User: The target is an HMA domain-containing protein from Acidihalobacter, and the binder is an antibody Fv, with VH and VL each numbered straight through from the first residue.
Target sequence: MQSFELQIGSMHCNGCALRLEQMLKRVSGVSAVKVSYQDGQARLIIDPDATSPEKLVALVTDAGFTAKTTLEGRRHDEHRT
Starting binder, the first parent sequence: VH: QVQLVQSGAEVKKPGSSVKVSCKASGGVSWDDLISWVRQAPGQGLEWMGWIIRGFDKANYAQKFQGRVIITADESSNTAYMELNSLKSEDTAVYYCAKRNLGSLWSTEESDRTGVDIWGQGTMVTVSS VL: DIVLTQTPLSLPVSLGDQASISCRSSQSLLLKKRKNSLHWYLQKPGQSPKLLIYKVSNRASGVPDRFSGSGSGTDFTLKISRVEAEDLGVYFCSQITKNGDTTFGAGTKLELK

Here is the predicted structure of the unmutated complex.
């Protein structure tokens, strides 16, 4: 198992977050997910052999939300130092 | 800098229950995995189960299924292990141990994938 | 499901000796085409176990270079080039699945002759 975070936009209430959480829980390779409306984020535990961050971002955007990984900007700095 | 501090020793009677706490300090992460491991006097290490700190998701070794409950309180950075229906064979030191699951994006010689931090251990004595 | 068998169970040494400890897995640890998830711990008398070697051959922080790990598949070895007094204790090999489930070997006691 491995972990990652998504920043989620266009959620309008806790109901949206709960619906998205249930949708992501059904995806093969997702072992755990928690979607926070207040923080605008999803935290996931996945099997990287069964799914990927890219596939999950696509599912979230197909559902009408915006999504990106929280690590995209920070990983650029990793290579400079 | 990260430390795991466990609750104190306990003496229990057969048939009772024990709940051991494990408080993390320092750099904790939502994706920390907390394992519980015990060691009977003069014996080896026996894995009991784990919990992922940011989720209320636990998994148990087959031997302990039905007798052990592992929980976590994210706000206090504390994990708990409760063992029910105690027997004399449950006399042991109980350890918690922490490691990070490792993010798919964290690949730099990341100390998250190679670091286990262990608590000091909690002696539980079950005497008739 | 995985059983780790350590040999020997007791290893009497003199200080300065080279020591070698074996860990054999009942199943190959190469199934996921990554480094094997085999780890080594040292437990000194009266202490918690401490991580010594992770992923077969990587020394944990603060571990002297007299410790080395090797192996692949089912057969793994921990070596100590020159045993020192602080190296005495019980050595455990351990395997952690991708789901976090953990298996320990029975331990090898490194002790003075």
């Amino acid at each position: 198992m491995q972990s990652f975070e998504l920043q989620i936009g266009s959620m309008h209430c806790n109901g949206c977050a709960l619906r998205l959480e249930q949708m992501l829980k059904r995806v093969s390779g997702v072992s755990a997910v928690k979607v926070s409306y207040q923080d605008g984020q999803a935290r996931l535990i996945i099997d990287p052999d069964a799914t990927s961050p890219e596939k999950l971002v696509a599912l979230v955007t197909d559902a009408g939300f915006t999504a990106k990984t929280t690590l995209e900007g920070r990983r650029h700095d990793e290579h400079r130092t | 800098q990260v430390q795991l501090v466990q609750s104190g020793a306990e003496v229990k009677k057969p048939g009772s229950s024990v709940k051991v706490s494990c408080k993390a300090s320092g750099g904790v992460s939502w994706d920390d995995l907390i394992s519980w491991v015990r060691q009977a006097p003069g014996q080896g290490l026996e894995w009991m189960g784990w919990i992922i700190r940011g989720f209320d998701k636990a998994n148990y070794a087959q031997k302990f299924q039905g007798r052990v409950i592992i929980t976590a309180d994210e706000s206090s950075n504390t994990a708990y292990m409760e063992l029910n229906s105690l027997k004399s064979e449950d006399t042991a030191v109980y350890y918690c141990a922490k490691r990070n699951l490792g993010s798919l994006w964290s690949t730099e010689e990341s100390d998250r994938t190679g670091v286990d931090i262990w608590g000091q251990g909690t002696m539980v004595t079950v005497s008739s | 499901d995985i059983v780790l068998t350590q040999t020997p169970l007791s290893l009497p040494v003199s200080l300065g000796d080279q020591a070698s400890i074996s860990c054999r897995s009942s199943q190959s640890l190469l199934l996921k085409k990554r480094k094997n998830s085999l780890h080594w711990y040292l437990q000194k008398p009266g202490q918690s176990p401490k991580l010594l070697i992770y992923k077969v051959s990587n020394r944990a922080s603060g571990v002297p270079d007299r410790f080395s790990g090797s192996g692949s598949g089912t057969d793994f070895t921990l070596k100590i080039s020159r045993v020192e007094a602080e190296d005495l204790g019980v050595y455990f090999c351990s395997q952690i699945t991708k789901n976090g489930d953990t298996t320990f070997g029975a331990g090898t006691k490194l002790e003075l002759k």
The structures here are computer models, and every effect on binding is a calculation from how a structure prediction model scored the interface, not a measurement.

User: True or false: mutating VH glycine 54 to isoleucine, VH lysine 57 to glycine and VL asparagine 99 to leucine is predicted to strengthen binding to the target.

Expert: False; predicted binding is essentially unchanged, so the parent sequence stays. In CDR-H2, Ile54 keeps the backbone hydrogen bond to target Lys34 and adds contact with target Arg43. Gly57, however, gives up Lys57's contact with target Ser31, and VH Trp30 and Phe55 each lose some contact. In CDR-L3, residue 99 only grazes target Met1 either way. Gains and losses may simply offset.

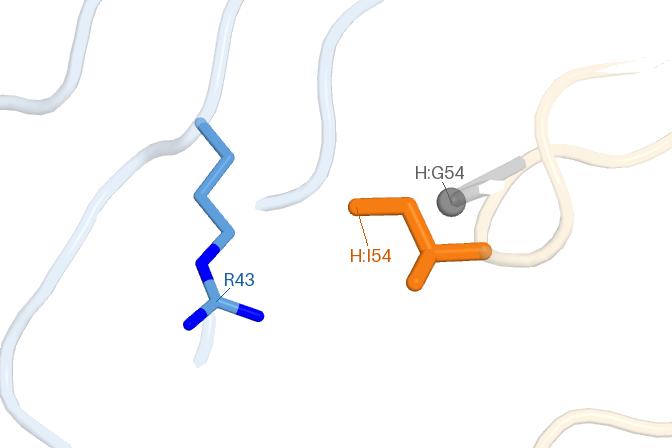
VH glycine 54 to isoleucine beside target Arg43, with the old side chain gray, the new one orange and the target blue. Only one of the repeated predictions is pictured each time, with dashes for its possible hydrogen bonds; some don't hold up in repeat predictions, and the text doesn't count them.

User: True or false: compared with the parent sequence, VH leucine 101 to valine, VH threonine 107 to asparagine and VL glycine 100 to arginine together change predicted binding very little.

Expert: True. In CDR-H3, Leu101 packs against target Met1 and Ile45; Val101 keeps both and also touches Gln2, probably because it is still hydrophobic. Residue 107 has no steady target contact before or after. In CDR-L3, Arg100 rests on Met1, which Gly100 only grazes. The parent sequence stays.

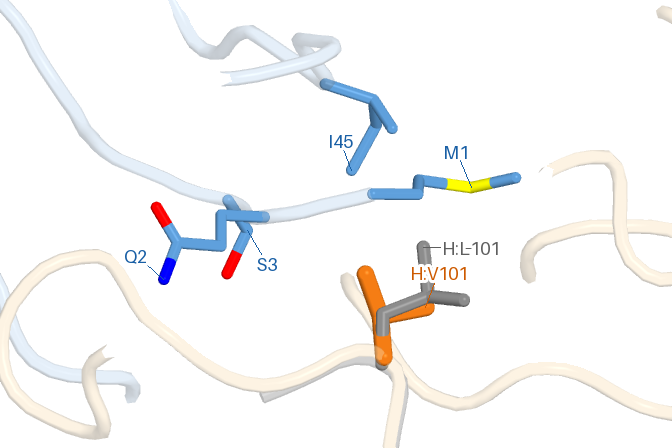
VH leucine 101 to valine, with target Met1, Gln2, Ser3 and Ile45.

User: Does the VH phenylalanine 55 to tryptophan variant retain less predicted affinity for the target than the parent sequence?

Expert: Yes, it is predicted to retain less, and the mutation is dropped. Phe55, in CDR-H2, packs on target Ala32, Val33, Lys34, Arg43 and Ile45. Trp55 touches the same five, so the contacts don't explain the loss. The larger side chain may fit less comfortably there.

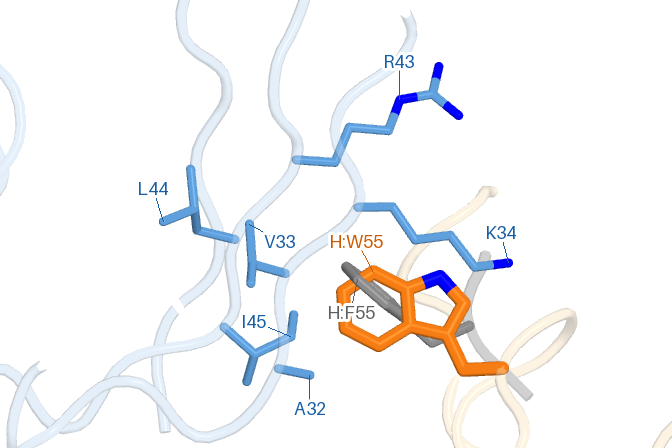
VH phenylalanine 55 to tryptophan, with target Ala32, Val33, Lys34, Arg43, Leu44 and Ile45.

User: I would like to ask, if you don't mind, whether VH tryptophan 30 to leucine, serine 103 to glutamate and threonine 107 to leucine are bad news for predicted binding.

Expert: Yes, very bad news: predicted binding drops by a large margin, and the parent sequence stays. In CDR-H1, Trp30 covers target Ser3, Phe4, Glu5, Arg43 and Ile45. In CDR-H3, Ser103 only brushes Gln2 and Ser3, and Thr107 makes no steady contact. The model finds no reliable placement for the variant, so its contacts can't be read. Losing the broad aromatic at 30 is a plausible cause, but three mutations came together.

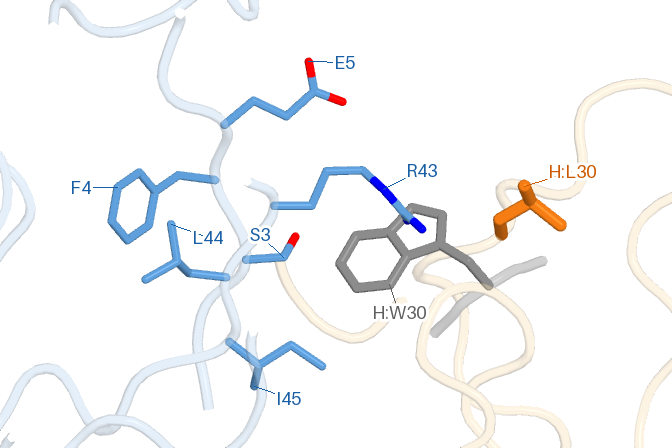
VH tryptophan 30 to leucine, with target Ser3, Phe4, Glu5, Arg43, Leu44 and Ile45.

User: Would you please tell me where the variant with VH tryptophan 105 to tyrosine, VH threonine 107 to serine and VL leucine 29 to valine stands in predicted binding?

Expert: Level with the parent sequence, which is kept. Trp105, in CDR-H3, packs on target Phe4, Thr69 and Leu71. Tyr105 holds on to Thr69 and Leu71, trades Phe4 for Pro53, and hydrogen-bonds to Glu54. Tyrosine is also aromatic, which may be why the swap is tolerated. VH 107 and VL 29, in CDR-L1, have no steady target contact in either version.

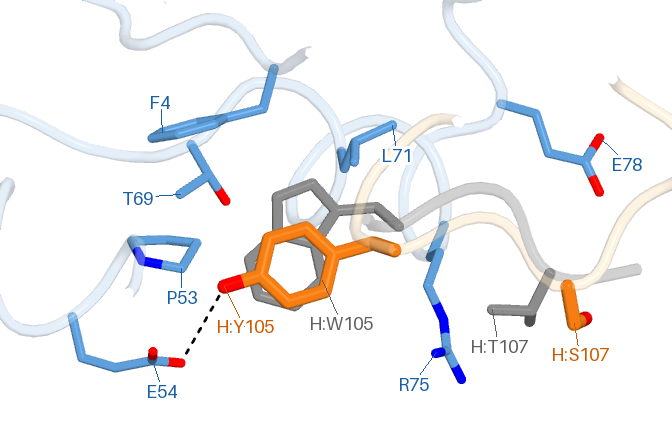
VH tryptophan 105 to tyrosine and threonine 107 to serine, near target Phe4, Pro53, Glu54, Thr69 and Leu71.

User: Say whether VH isoleucine 52 to valine, serine 103 to threonine and leucine 104 to glutamate raise predicted binding.

Expert: They don't; predicted binding is flat, and the parent sequence stays. In CDR-H2, Ile52 touches target Met1 and Ile45, while Val52 keeps only Ile45. In CDR-H3, Thr103 gains firmer contact with Ser3. Leu104 packs on Gln2, Ile46 and Pro53 and shares a backbone-to-backbone hydrogen bond with Ser3; charged Glu104 loses all of it. The pose shifts, and VH Trp105 picks up Ile46, Pro48 and Thr51, which may compensate.

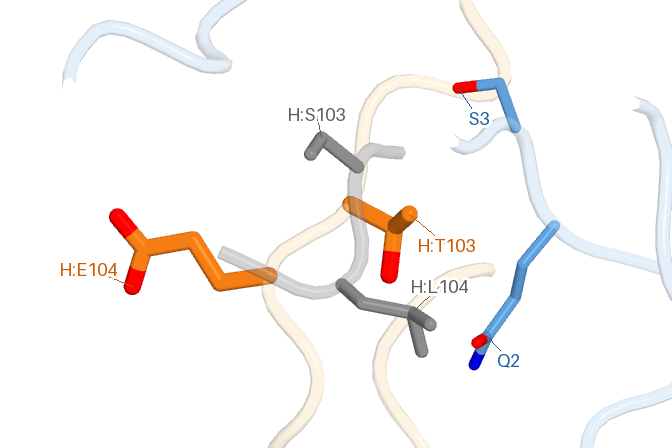
VH leucine 104 to glutamate and serine 103 to threonine near target Gln2 and Ser3, with the old binder laid onto the new pose.

User: True or false: VH serine 103 to tyrosine, leucine 104 to valine and tryptophan 105 to threonine are predicted to strengthen binding.

Expert: False; predicted binding is essentially unchanged, and none is carried forward. Tyr103 still only skims target Gln2 and Ser3. Val104 keeps the backbone bond with Ser3 and the packing on Ile46 and Pro53, exchanging Gln2 for Phe4. Thr105 loses Trp105's packing and merely grazes Pro53 and Glu72. The pose shifts, and VL Lys98 loses its salt bridge with Asp49. With so much contact lost, the flat result isn't explained.

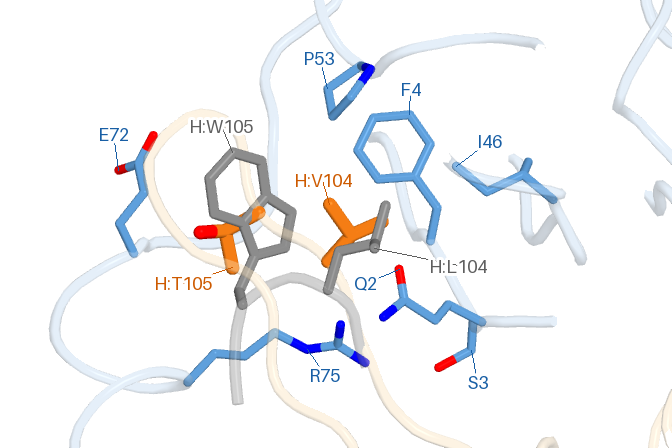
VH leucine 104 to valine and tryptophan 105 to threonine, near target Ser3, Phe4, Ile46, Pro53 and Glu72.

User: True or false: compared with the parent sequence, VH tryptophan 105 to phenylalanine changes predicted binding very little.

Expert: True, and the parent sequence stays. Trp105's packing on target Phe4, Thr69 and Leu71 disappears: Phe105 has no steady target contact, and the pose shifts. Since this mutation stands alone, it suggests that the tryptophan's contacts contribute little to the prediction.

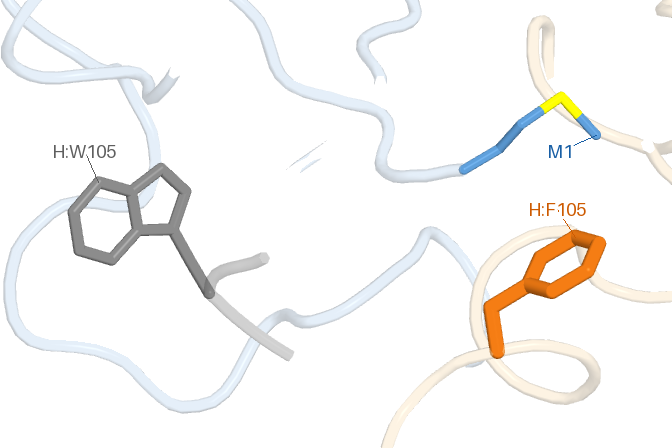
VH tryptophan 105 to phenylalanine near target Met1, with the old binder laid onto the new pose.

User: Does the variant with VH tryptophan 30 to glutamine, leucine 101 to tyrosine and threonine 107 to tyrosine retain less predicted affinity than the parent sequence?

Expert: Yes, far less, so the parent sequence stays. Trp30 and Leu101 both belong to the hydrophobic contact surface, Leu101 against target Met1 and Ile45. Again the model can't place the variant reliably, so no new contacts can be read. Polar glutamine is probably a poor stand-in for tryptophan, but Leu101 changes too and could share the blame.

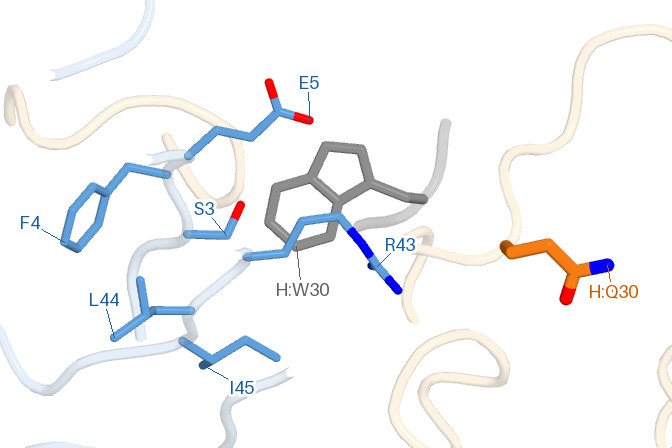
VH tryptophan 30 to glutamine, with target Ser3, Phe4, Glu5, Arg43, Leu44 and Ile45.

User: I would like to ask, if you don't mind, whether VH leucine 104 to methionine is bad news for predicted binding.

Expert: No, it is neither good nor bad, and the parent sequence is kept. Met104 preserves the backbone bond with target Ser3 and the packing on Ile46 and Pro53, swapping Gln2 for Pro48. VH Trp30 loses Phe4 and Glu5. One flexible hydrophobic side chain seems to replace another at little cost.

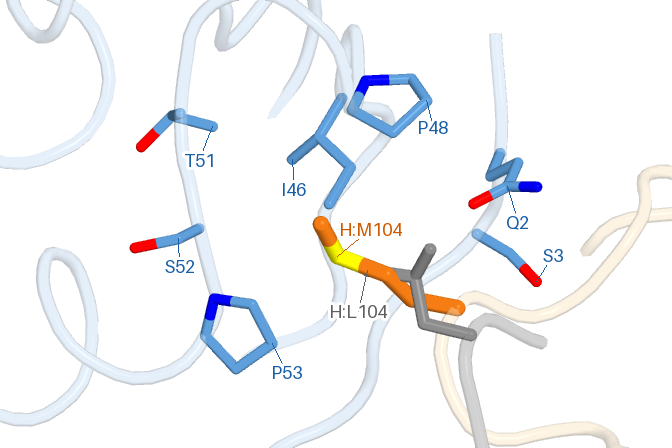
VH leucine 104 to methionine, with target Gln2, Ser3, Ile46, Pro48 and Pro53.

User: Would you please tell me where the variant with VH asparagine 100 to arginine, serine 103 to tyrosine and leucine 104 to valine stands in predicted binding?

Expert: Ahead of the parent sequence, so all three mutations are carried forward. In CDR-H3, Asn100 has no steady contact, whereas Arg100 forms a salt bridge with target Asp77, despite sitting near like-charged Arg75. Tyr103 now packs on Ser3, Phe4, Thr70, Glu72 and Arg75, and its side chain hydrogen-bonds to the backbone of Glu5 and Thr70. Val104 keeps the backbone bond with Ser3. The pose shifts, and VH Asp31 gains a salt bridge with Arg75. The added polar and charged contacts may explain the gain, but no single mutation can be credited.

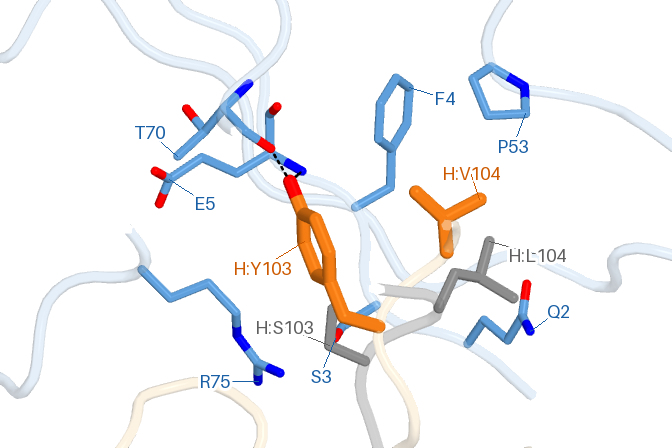
VH leucine 104 to valine and serine 103 to tyrosine, with target Ser3, Phe4, Glu5, Pro53, Thr70 and Arg75.

User: Say whether VH valine 28 to asparagine, VH serine 29 to lysine and VL asparagine 99 to proline raise predicted binding over this new parent sequence.

Expert: They don't; they lower it, and all three are dropped. In CDR-H1, Val28 skims target Asp77, Glu78 and His79, while Asn28 skims Arg75 and His76. Ser29 grazes Arg75 and His76, but Lys29 has no steady contact, perhaps because its positive charge is unwelcome near Arg75. VL Pro99 does pack on Met1. Elsewhere the pose shifts, VH Trp30 loses Ser3, and VH Asp111 loses its contacts with Met1.

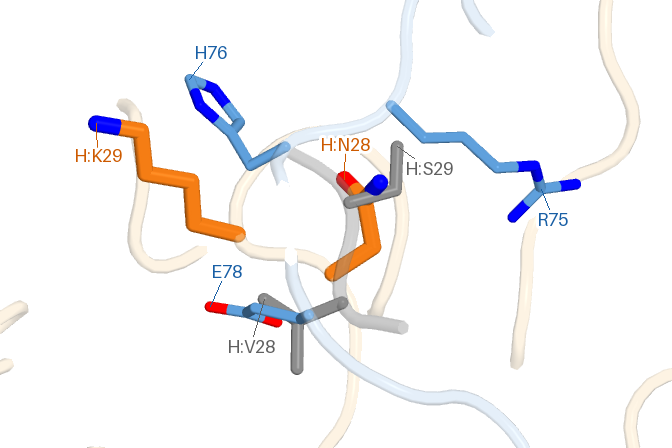
VH valine 28 to asparagine and serine 29 to lysine, with target Arg75, His76 and Glu78.

User: True or false: VH arginine 100 to tyrosine, VH valine 104 to leucine and VL lysine 33 to arginine are predicted to strengthen binding.

Expert: False; predicted binding gets weaker, and the parent sequence stays. Tyr100 loses the salt bridge with target Asp77 and finds no steady contact. Leu104 keeps the backbone bond with Ser3 and packing on Pro53, but not Phe4. In CDR-L1, Arg33 packs on Asp49, which Lys33 only grazes. The pose shifts, and VH Asp31 loses its salt bridge with Arg75. The lost charge pairing may matter, though the mutations aren't separated.

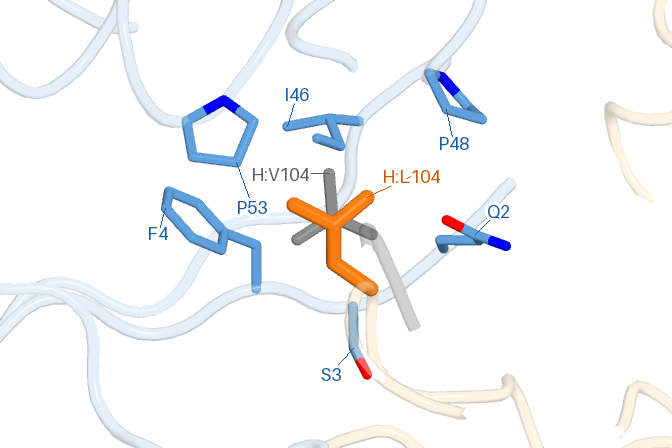
VH valine 104 to leucine, with target Gln2, Ser3, Phe4, Ile46, Pro48 and Pro53.

User: True or false: compared with the parent sequence, VH lysine 57 to leucine, tryptophan 105 to threonine and glutamate 109 to arginine change predicted binding very little.

Expert: False; predicted binding improves, and all three are carried forward. Leu57 merely grazes target Ser31 and Ala32, where Lys57 packs on Ser31. Trp105 packs on Pro53 and Thr69 in this parent; Thr105 touches Leu71 instead. In CDR-H3, Arg109 packs on Pro48, where Glu109 has no steady contact. The pose shifts: VH Ile52 regains Met1 and VH Gly102 adds a backbone hydrogen bond to Ser3, but Asp31 loses its salt bridge with Arg75 and Tyr103 its bond to Glu5. With contacts both won and lost, the cause stays open.

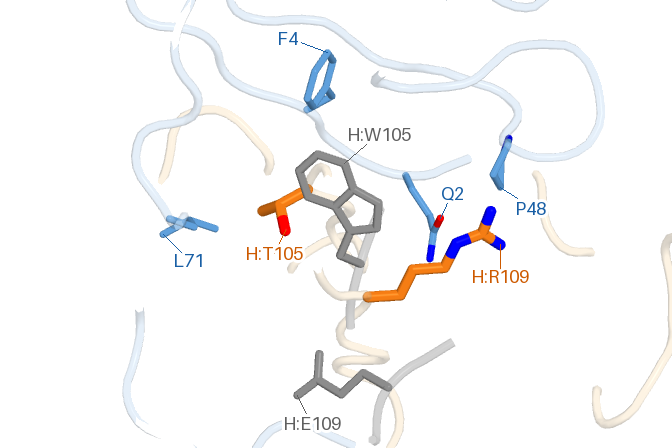
VH tryptophan 105 to threonine and glutamate 109 to arginine near target Phe4, Pro48 and Leu71, with the old binder laid onto the new pose.

User: Does the variant with VH aspartate 31 to asparagine, phenylalanine 55 to alanine and tyrosine 103 to glutamine retain less predicted affinity than the parent sequence?

Expert: Yes, it is predicted to retain less, and the parent sequence stays. Asn31 keeps Asp31's hydrogen bond and packing with target Ser3. Ala55 keeps only Ile45, losing Ala32, Val33, Lys34, Arg43 and Leu44. Gln103 grazes Ser3, where Tyr103 packs on Leu71. The small alanine probably costs the most, but this design can't prove it.

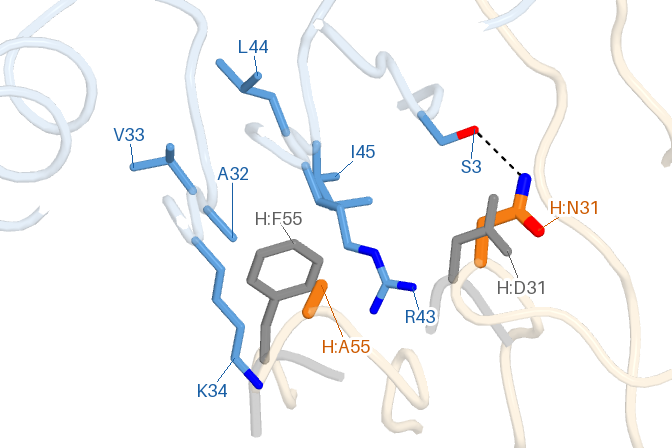
VH phenylalanine 55 to alanine and aspartate 31 to asparagine, with target Ser3, Ala32, Val33, Lys34, Arg43 and Ile45.

User: I would like to ask, if you don't mind, whether VH aspartate 31 to glycine is bad news for predicted binding.

Expert: Yes, it's bad news, and the mutation is dropped. Asp31 hydrogen-bonds to target Ser3 and packs on it. Glycine has no side chain to do either, and Gly31 only brushes Ile45. VH Trp30 gains contact with Glu5, which apparently doesn't make up for the loss.

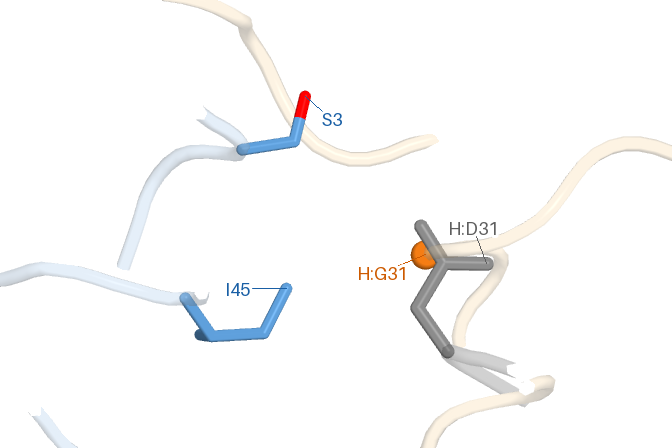
VH aspartate 31 to glycine, with target Ser3 and Ile45.

User: Would you please tell me where the VH glycine 54 to tyrosine variant stands in predicted binding?

Expert: Ahead of the parent sequence, and it is carried forward. Tyr54 keeps the backbone hydrogen bond to target Lys34 that Gly54 makes, and its side chain adds packing on Lys34 and Arg43. An aromatic ring can sit well against positively charged side chains, a likely reason for the gain.

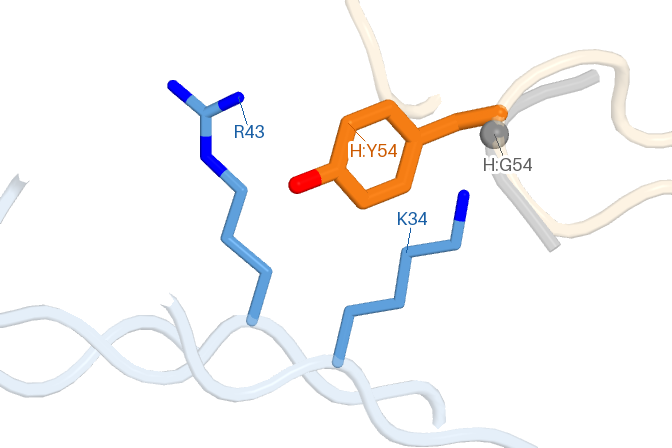
VH glycine 54 to tyrosine, with target Lys34 and Arg43.

User: Which design is best overall?

Expert: This last one, predicted to bind far better than the starting binder. VH carries Tyr54, Leu57, Arg100, Tyr103, Val104, Thr105 and Arg109; VL is unchanged. Whether it binds in reality is unknown.
Best design: VH: QVQLVQSGAEVKKPGSSVKVSCKASGGVSWDDLISWVRQAPGQGLEWMGWIIRYFDLANYAQKFQGRVIITADESSNTAYMELNSLKSEDTAVYYCAKRRLGYVTSTERSDRTGVDIWGQGTMVTVSS VL: DIVLTQTPLSLPVSLGDQASISCRSSQSLLLKKRKNSLHWYLQKPGQSPKLLIYKVSNRASGVPDRFSGSGSGTDFTLKISRVEAEDLGVYFCSQITKNGDTTFGAGTKLELK

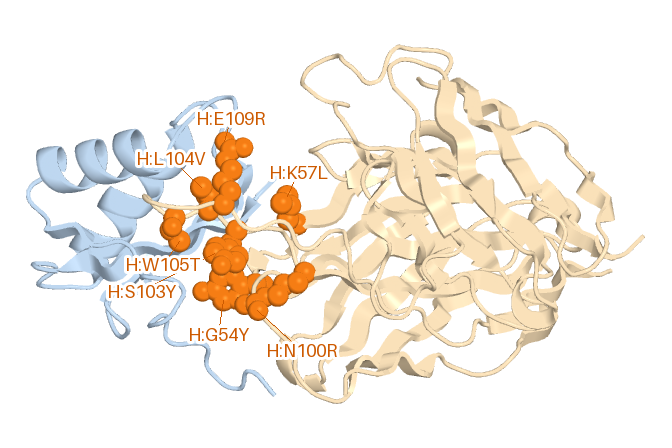
The whole final complex, with the target pale blue, the binder pale orange and the side chains that differ from the start as orange spheres.

User: So what does this target want from a binder?

Expert: The predictions favor a hydrophobic VH surface with a few well-placed polar contacts. Keep Phe55 against target Ala32 through Lys34 and Arg43 through Ile45: tryptophan alone is worse, and alanine appears in a weaker combination. Keep Trp30 too, since both designs that replace it collapse, though other mutations accompany it each time.

At 31, favor a side chain that can hydrogen-bond to target Ser3. Glycine alone is worse; asparagine keeps the bond but is tested only within a weaker combination. At 54, tyrosine over Lys34 and Arg43 is the clearest single gain.

At 101, leucine or valine suits Met1 and Ile45. At 104, leucine, methionine and valine all preserve the backbone bond with Ser3. Glutamate loses it, although that combined design comes out level. Position 105 is forgiving, so large aromatics aren't required there.

Arg100, Tyr103 and Arg109 arrive in improving combinations, so their separate worth is uncertain. Arg100 even ends up near like-charged Arg80, without its earlier salt bridge. On VL, Lys98 pairs with Met1 and Asp49 in the final model, but is never varied.

What to avoid: shrinking Phe55, stripping the side chain from Asp31, giving up Trp30 and, more tentatively, adding positive charge at VH 29 near Arg75.